The surface this antibody Fv covers is a helical face of a DUF6894 domain-containing protein from Methylobacterium, with the loops and strand beside it. It mixes hydrophobic side chains with exposed acidic ones.

The target sequence is MPRYHFHIIDGRTLLDPEGVELPDAAGARDEALRLVGEILRDPVQSVAFGSRWRLEATDSAGNLLLGLDLSLPVAAPAGG

Our starting design is VH: EVKLVESEGGLVQPGSSMKFSCTASGFHFFIYSFAWVRQVPGKGLEWVANINAEDGSTDYLDSLKSRFIISRDNAKNILYLQMSSLKSEDTATYYCARMEQEGLLAYWGQGTTLTVSS VL: DIVMTQSQKFMSTSVGDRVSVTCKASQNIGDELAWYQQKPGQSPKALIYSASTRLSGVPDRFTGSGSGTDFTLTINNVQSEDLAYFCQQMYSNRLTFGGGTKLEIK

In silico complex, binder last:
């Protein structure tokens, strides 16, 4: 199976150099959304990630398959 | 469901080495930091080591630093504790735990017992 | 390292009582403290983090208070169980636990 990487940047930096084997790019995009949901669903983790961060899902060659920018300001000063 | 399962414990002689694994499922392993915590029977909890999600940096209880190595395999979702030069005072139940925030240990394995006896 | 002290190792109490378990940090840790409950033969269970915030599913009879160096876990309506309570500082990456307080139910 192809290998995909899920990097978190622009806030916390959690690089995924090992990656995971998934059936295809559609599966990788689905997995990226599950990861974002996992973070947002957990209030302790959501606070640790802060008000702004980005997820990038890539293939093993580093090609970007999905980029998601997260903005979670409760009273963002200029966040937007 | 978040699940952490430590490998089987054992009885070993002083000076031996042993490696525990902690297999994780139900969550994305690579975004979390992890800790090992031990408990001597009838005693309190003692932090052993942790490993940081962001940079893989490690920290250890000072008395264990020269003999214990925490590591992780993000491809397999496994946390490890390599223990060498084991002493009788290392006899304890060892828990792996997922860190929800810097320092909060919200999810724990069931524990695995190491006995170091001559 | 930050030393966490639970000066009472054992506390005698009765079902329905209100008890306070105390914990003292060797330096100011703000509100960076967690409380754990442990039943015999089981893994610890996190109850409270950030000194006073209950984890989901933790009954409101457990109340955390304090900041700086002095912290208290207040347990209302004590249940008939043989339980231990541990504090743990969340301030540094070098986690440390208090020695624990065991409730002895008469």
């Amino acid at each position: 199976m192809p290998r995909y990487h899920f990097h978190i940047i622009d806030g916390r930096t959690l690089l995924d150099p090992e990656g995971v084997e998934l059936p295809d790019a559609a599966g990788a995009r689905d997995e990226a959304l599950r990861l974002v949901g996992e973070i947002l669903r957990d209030p302790v983790q959501s606070v640790a990630f802060g008000s702004r961060w980005r997820l990038e899902a890539t293939d093993s060659a580093g090609n970007l398959l999905l980029g998601l920018d997260l903005s979670l300001p409760v009273a963002a000063p200029a966040g937007g | 469901e978040v699940k952490l399962v430590e490998s089987e414990g054992g009885l070993v002689q002083p000076g031996s080495s042993m490696k525990f694994s902690c297999t994780a499922s139900g969550f994305h392993f690579f975004i979390y930091s992890f800790a090992w915590v031990r408990q001597v029977p009838g005693k309190g909890l003692e932090w052993v080591a942790n490993i940081n999600a962001e940079d893989g940096s490690t920290d250890y209880l000072d008395s264990l630093k020269s003999r214990f190595i925490i590591s992780r395999d993000n491809a397999k979702n496994i946390l490890y504790l390599q223990m060498s030069s084991l002493k009788s005072e290392d006899t304890a139940t060892y828990y792996c735990a997922r860190m929800e925030q810097e320092g909060l240990l919200a999810y724990w394995g069931q524990g695995t017992t190491l006995t170091v006896s001559s | 390292d930050i030393v966490m002290t639970q000066s009472q190792k054992f506390m005698s109490t009765s079902v329905g009582d209100r008890v306070s378990v105390t914990c003292k940090a060797s330096q100011n840790i703000g509100d960076e403290l967690a409380w754990y409950q442990q039943k015999p033969g089981q893994s610890p269970k996190a109850l409270i983090y950030s000194a006073s915030t209950r984890l989901s599913g933790v009954p409101d009879r457990f109340t955390g208070s304090g900041s700086g160096t002095d912290f208290t876990l207040t347990i209302n309506n004590v249940q008939s169980e043989d339980l231990a309570y541990f504090c743990q500082q969340m301030y540094s990456n070098r986690l440390t636990f208090g020695g624990g307080t065991k409730l002895e139910i008469k």

All the structures and binding effects here are computed, with none measured in a laboratory. Numbering runs sequentially along each chain. Binder residues carry VH or VL, and unlabelled ones belong to the target. Each round is compared with the reference, the best design so far.

We begin with VH Phe27 to Leu, Tyr32 to Glu and Glu100 to Thr. In CDR-H1, VH Phe27 grazes Glu38, while VH Tyr32 hydrogen-bonds to it and touches Gln45. In CDR-H3, VH Glu100 lies against Val44, near Asp42. The predicted consequence is that binding worsens sharply. No reliable pose emerges, though an acid facing Glu38 could well be repelled.

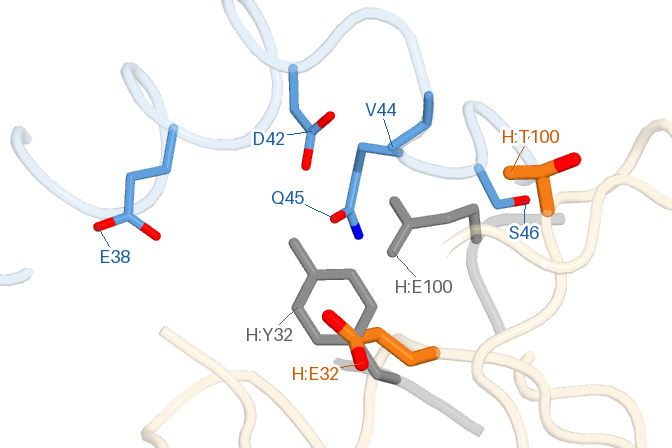
VH Glu100 to Thr and Tyr32 to Glu near Glu38, Asp42, Val44 and Gln45, with old side chains gray, new ones orange and target residues blue. Throughout, dashed lines are the polar contacts of just the one model drawn; only those that persist from model to model count as bonds in the text.

Next, in CDR-H3, come VH Gln101 to Phe and Ala106 to Gln. The glutamine brushes Val44 and Gln45; the alanine makes no lasting contact. With these in place, the binder is predicted to bind better. VH Phe101 rests on Ala48, VH Gln106 hydrogen-bonds to Asp42 and touches Val44, and VH Glu100 no longer crowds Asp42. Both added hydrophobic contact and better polar pairing may help. This becomes the reference.

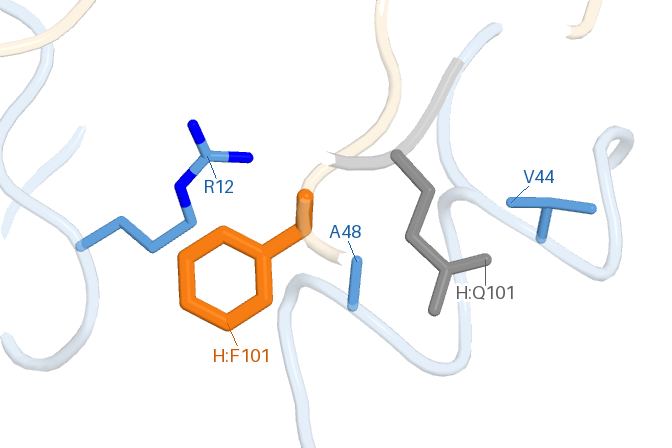
VH Gln101 to Phe, with Arg12, Val44 and Ala48.

Now take VH Phe27 to Leu with Phe30 to Met. The first ring skims Glu38; the second covers Leu14, Leu15, Asp16 and Leu35. If these go ahead, the reference is expected to remain the far better binder. VH Leu27 still skims Glu38, but VH Met30 meets Phe6 and Asp16 without the three leucines, suggesting lost hydrophobic cover.

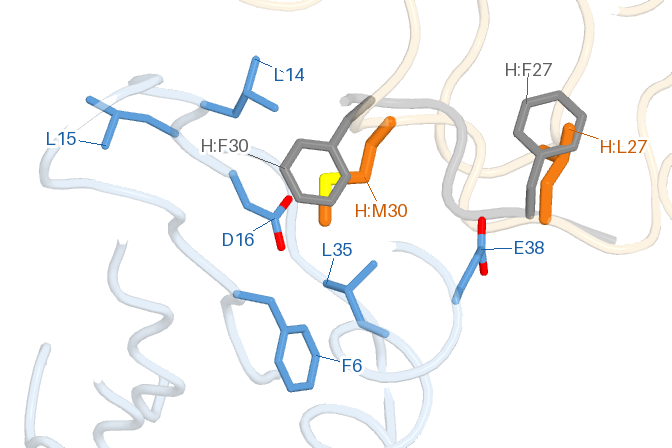
VH Phe30 to Met and Phe27 to Leu, with Phe6, Leu14, Leu15, Asp16, Leu35 and Glu38.

Then we try VH Phe30 to Leu, Ile31 to Val and Leu104 to Tyr. VH Phe30 covers the leucine patch, VH Ile31 touches Leu14, Leu35 and Ile39, and VH Leu104 meets Val44. In short, the prediction is much worse. The pose is uncertain, but two smaller side chains may underfill the patch.

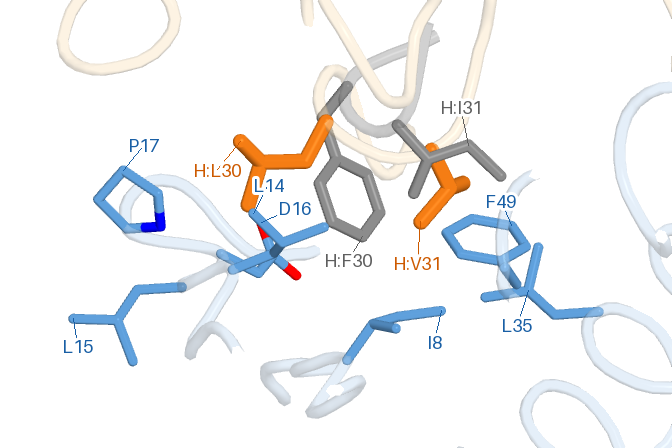
VH Ile31 to Val and Phe30 to Leu, with Ile8, Leu14, Leu35 and Phe49.

The next round combines VH Ile31 to Leu, Tyr32 to Glu and Phe101 to Tyr, at contacts with the leucine patch, Glu38 and Ala48 respectively. Against the reference, predicted affinity falls steeply. No dependable pose forms; charge repulsion at Glu38 is again one possibility.

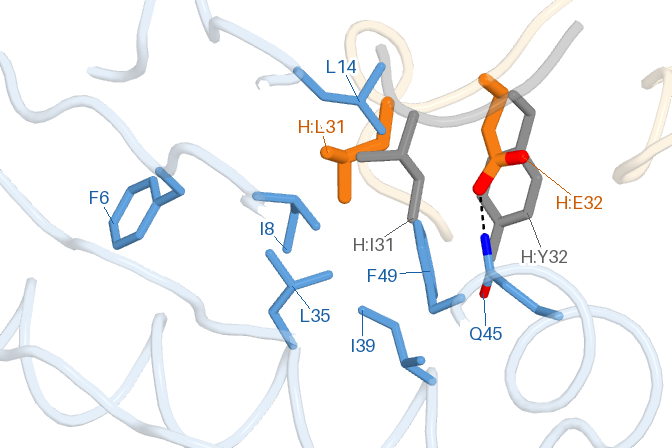
VH Ile31 to Leu and Tyr32 to Glu, with Leu14, Leu35, Ile39 and Gln45.

Consider VH Phe30 to His, on the leucine patch, with VL Leu55 to Phe, at the fringe of Val44. The pair confers diminished binding in the model. VL Phe55 settles against Val44. VH His30 hydrogen-bonds to the Phe6 backbone but leaves the leucines, and the salt bridge from VH Glu54 to Arg12 disappears. The new bond probably cannot repay those losses.

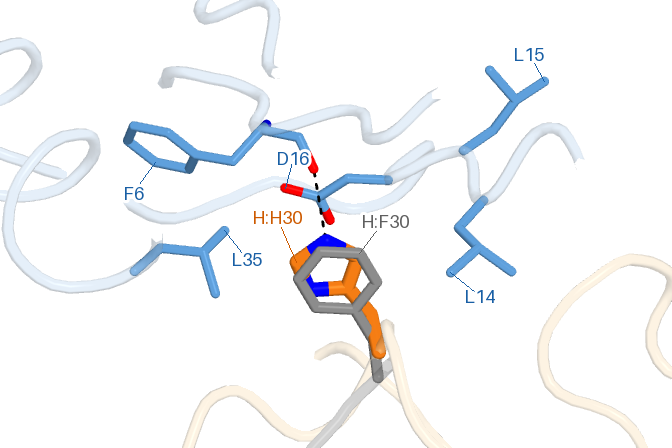
VH Phe30 to His, with Phe6, Leu14, Leu15, Asp16 and Leu35.

We turn to VH Phe30 to Tyr, Glu102 to Asn and Gln106 to Tyr. VH Phe30 sits on the leucines, VH Glu102 has no steady partner, and VH Gln106 bonds to Asp42. Computed binding worsens greatly. VH Tyr30 trades the leucines for the Phe6 backbone, as histidine does, so an aromatic ring alone seems insufficient. VH Asn102 makes only glancing contact, and VH Tyr106 touches Pro43, abandoning Asp42.

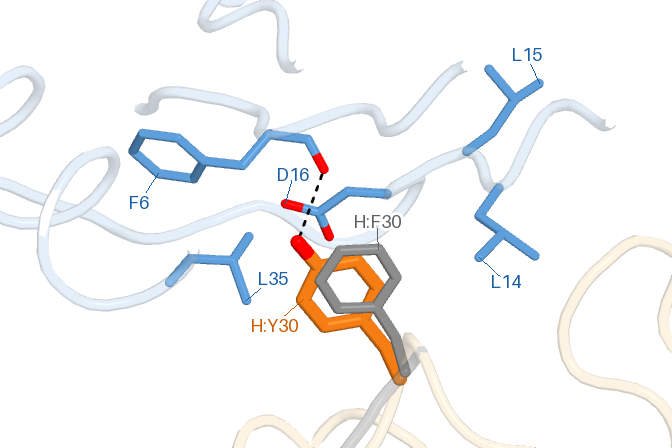
VH Phe30 to Tyr, with Phe6, Leu14, Leu15, Asp16 and Leu35.

Here are VH Glu54 to Asp, Phe101 to Leu and Gln106 to Leu. The originals engage Arg12 (from CDR-H2), Ala48 and Asp42 respectively. The binder is predicted to bind far worse. VH Leu101 finds Val44 and Val47, but VH Asp54, perhaps too short, loses the salt bridge, and VH Leu106 loses contact. Both missing polar links may matter.

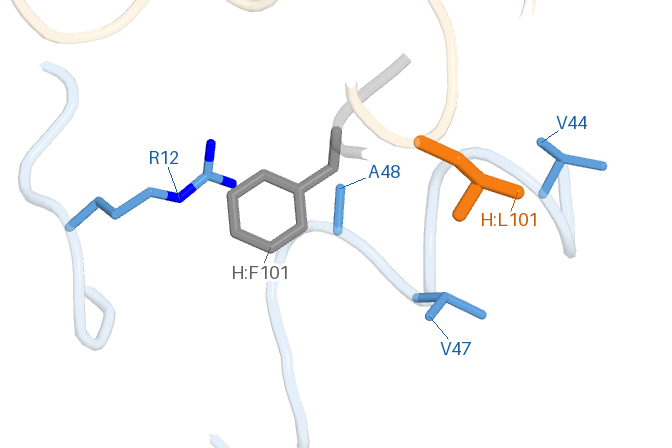
VH Phe101 to Leu, with Arg12, Val44, Val47 and Ala48.

Next is VH Glu54 to Gly, at the Arg12 salt bridge, with framework VL Tyr49 to Phe, against Val44. The reference is expected to stay the better binder. VL Phe49 keeps its contact, but glycine cannot pair with Arg12, and VH Ile31 slips off Leu14. That points toward the missing glutamate.

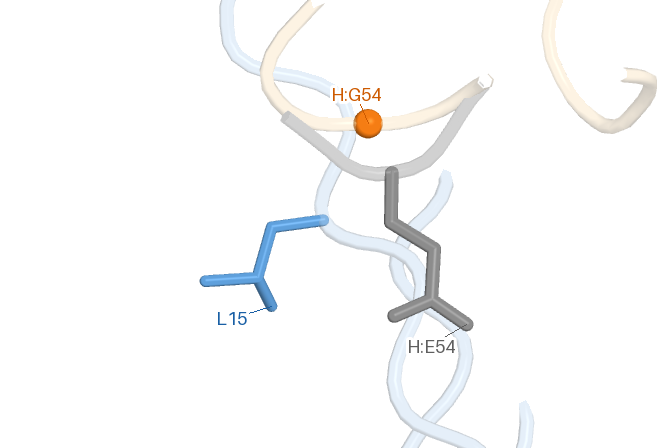
VH Glu54 to Gly near Leu15, with the old binder laid onto the new pose.

Now we try VH Ile31 to Phe, Phe101 to Gln and Glu102 to Trp. The first two touch the leucine patch and Ala48; the third lacks a stable contact. The computed verdict is far worse. With no trustworthy pose, contacts cannot tell us why.

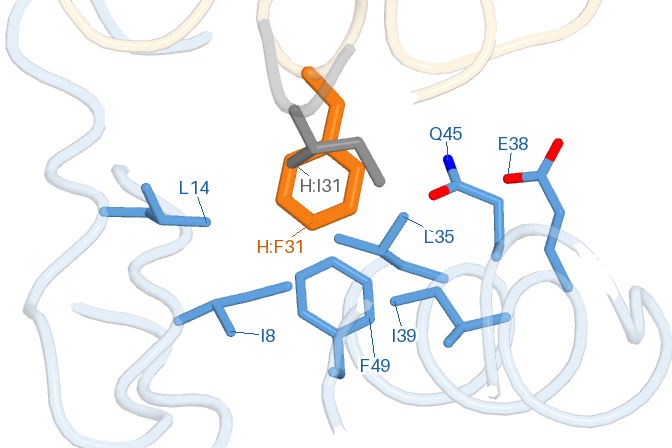
VH Ile31 to Phe, with Ile8, Leu14, Leu35, Ile39 and Phe49.

Another round joins VH Phe27 to Ile and Ile31 to Leu with VL Tyr49 to Phe. These sit at the edge of Glu38, on the leucine patch and against Val44. Predicted affinity drops far below the reference. The substitutions are chemically mild, yet the pose is unresolved, hinting that shape matters.

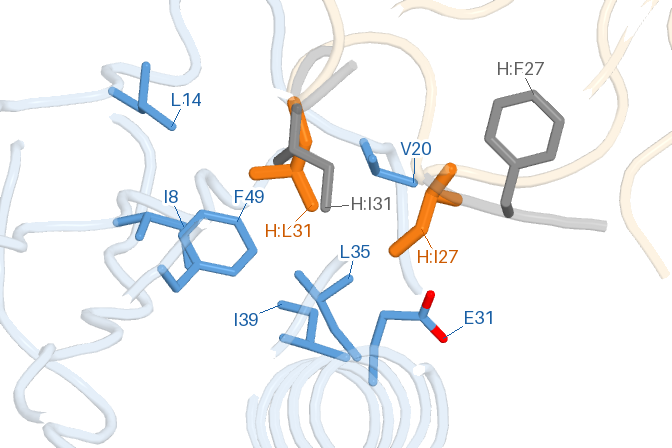
VH Ile31 to Leu and Phe27 to Ile, with Leu14, Glu31, Leu35 and Ile39.

Then come VH Phe27 to Tyr, Ile31 to Leu and Tyr107 to Leu. The aromatic residues only brush Glu38 and Asp42, while the isoleucine lies on the leucine patch. Modelled binding is greatly diminished, again without a credible pose. The patch may need isoleucine's particular branching, although that substitution never appears alone.

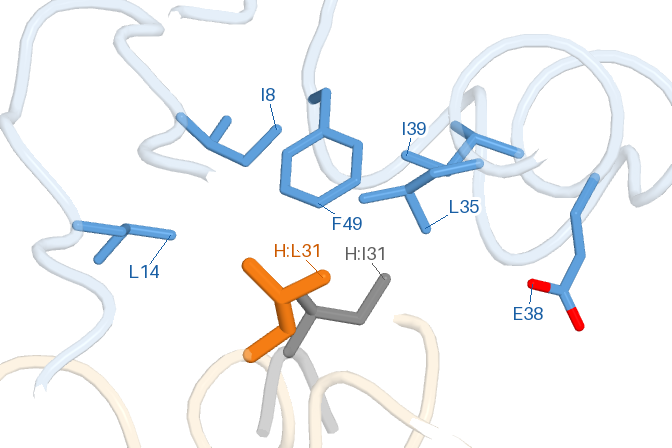
VH Ile31 to Leu, with Ile8, Leu14, Leu35, Ile39 and Phe49.

We move to VH Phe30 to Thr, Phe101 to Trp and Tyr107 to Asn, whose original rings cover the leucines, touch Ala48 and graze Asp42. Predicted binding worsens markedly. The placement is unreliable, but small, polar threonine seems a poor cover for leucines.

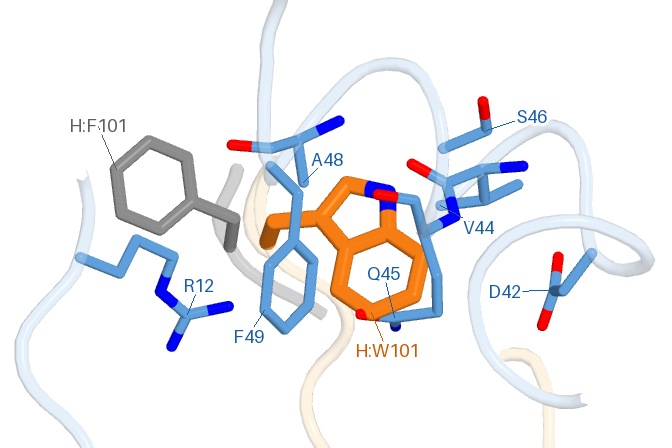
VH Phe101 to Trp near Val44, Ala48 and Phe49, with the variant laid onto the earlier design's pose.

Take VH Tyr32 to Phe, Arg98 to Ala and Glu100 to Ser. VH Tyr32 hydrogen-bonds to Glu38, VH Arg98 forms a salt bridge with Asp42, and VH Glu100 touches Val44 and bonds to Gln45. With these, the model expects much weaker binding. It finds no firm pose, plausibly because two target acids lose their partners together.

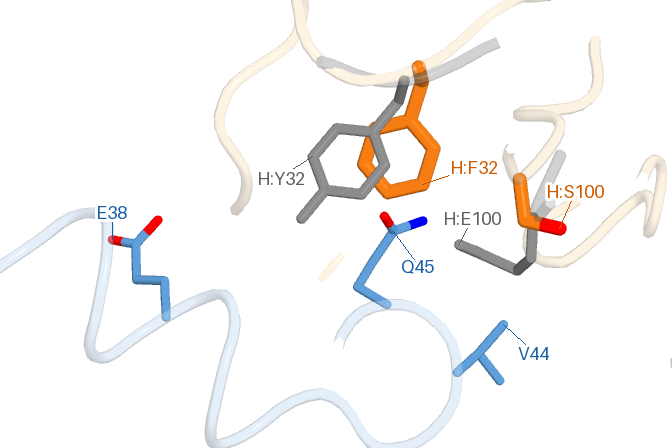
VH Tyr32 to Phe and Glu100 to Ser, with Glu38, Val44 and Gln45.

Next are VH Phe34 to Met, VH Glu100 to Ala and VL Arg94 to Pro. Only the glutamate has steady contacts, with Val44 and Gln45. If these go ahead, the reference is predicted to be outperformed. VH Ala100 makes little contact, and the other two none that lasts. However, the VH Met99 backbone and VH Gln106 now hydrogen-bond to Gln45, and VH Phe101 reaches Val47. CDR-H3 may be seating better, though we cannot credit any one substitution. All three carry into the new reference.

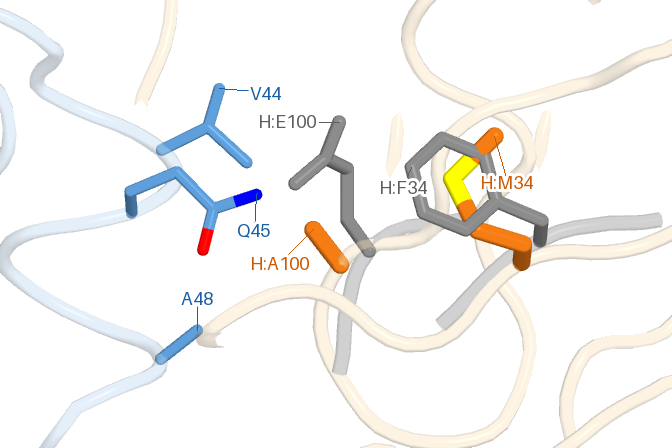
VH Glu100 to Ala and Phe34 to Met, with Val44, Gln45 and Ala48.

From there we try VH Tyr32 to His and Gln106 to Met. The tyrosine bonds to Glu38, the glutamine to Asp42 and Gln45. In brief, the prediction is much worse. VH His32 keeps the Glu38 bond, but VH Met106 retains only Val44, and the VH Met99 bond to Gln45 vanishes. Losing that polar network is the likely cost.

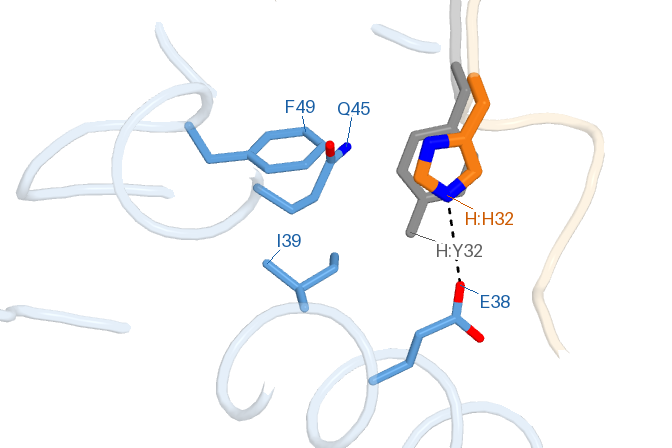
VH Tyr32 to His, with Glu38, Ile39, Gln45 and Phe49.

Now consider VH His28 to Tyr and Gln106 to Thr. The histidine hydrogen-bonds to Glu31 and Glu38, the glutamine to Asp42 and Gln45. Computed affinity falls far below the reference. No convincing pose results; perhaps neither replacement can span two partners.

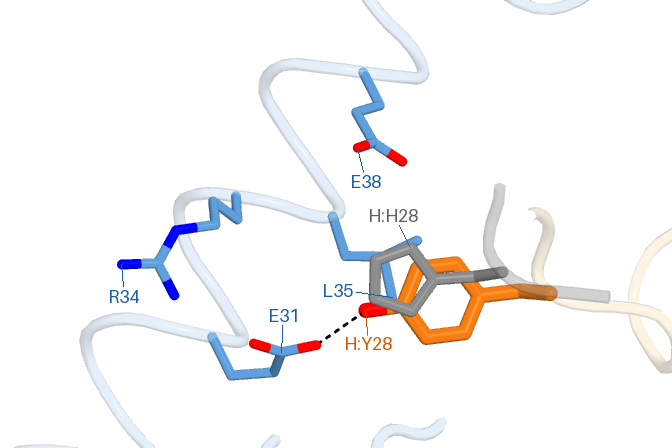
VH His28 to Tyr, with Glu31, Arg34, Leu35 and Glu38.

Then we have VH Tyr32 to Trp, at Glu38 and Gln45, with VH Tyr107 to His, on the margin of Asp42. Judged against the reference, predicted binding is greatly diminished. VH Trp32 keeps the Glu38 bond and gains Phe49, while VH His107 loses contact. The links from VH Arg98 to Asp42 and VH Met99 to Gln45 both break, suggesting that CDR-H3 is disturbed.

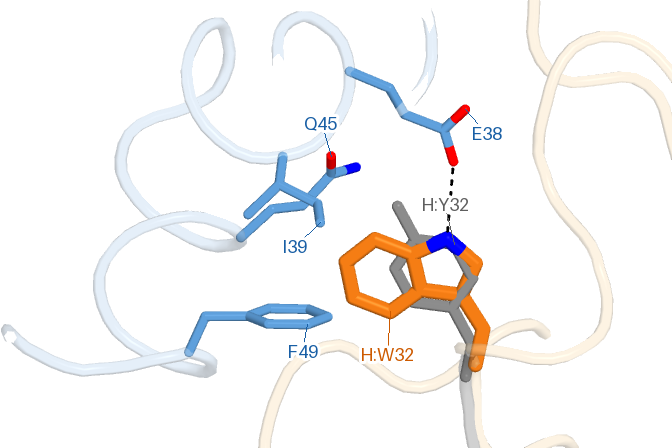
VH Tyr32 to Trp, with Glu38, Ile39, Gln45 and Phe49.

The best design therefore carries VH Phe34 to Met, Glu100 to Ala, Gln101 to Phe and Ala106 to Gln, plus VL Arg94 to Pro. It is predicted to bind far better than the start, with a confidently modelled interface.

Its sequence is VH: EVKLVESEGGLVQPGSSMKFSCTASGFHFFIYSMAWVRQVPGKGLEWVANINAEDGSTDYLDSLKSRFIISRDNAKNILYLQMSSLKSEDTATYYCARMAFEGLLQYWGQGTTLTVSS VL: DIVMTQSQKFMSTSVGDRVSVTCKASQNIGDELAWYQQKPGQSPKALIYSASTRLSGVPDRFTGSGSGTDFTLTINNVQSEDLAYFCQQMYSNPLTFGGGTKLEIK

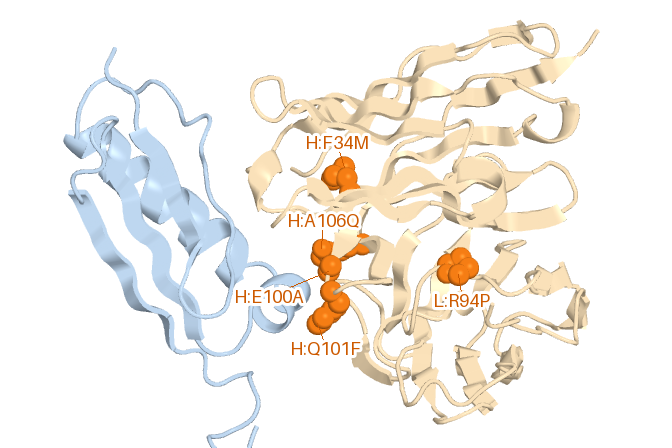
The whole final complex, with the target pale blue, the binder pale orange and side chains that differ from the start as orange spheres.

So what does this target want? The predictions favor hydrophobic cover from VH Phe30 and Ile31 over Leu14, Leu15, Leu35 and Ile39, from VH Phe101 over Val47 and Ala48, and from VL Tyr49 and Leu55 over Val44. Around these they favor matched polar partners: VH His28 for Glu31 and Glu38, VH Tyr32 for Glu38, VH Glu54 for Arg12, VH Arg98 for Asp42, and VH Gln106 for Asp42 and Gln45.

They disfavor acids facing Glu38 or Asp42, polar groups on the leucine patch, and reshaping VH Ile31 or Tyr32. Since every round combines substitutions, these single-position preferences remain inferences.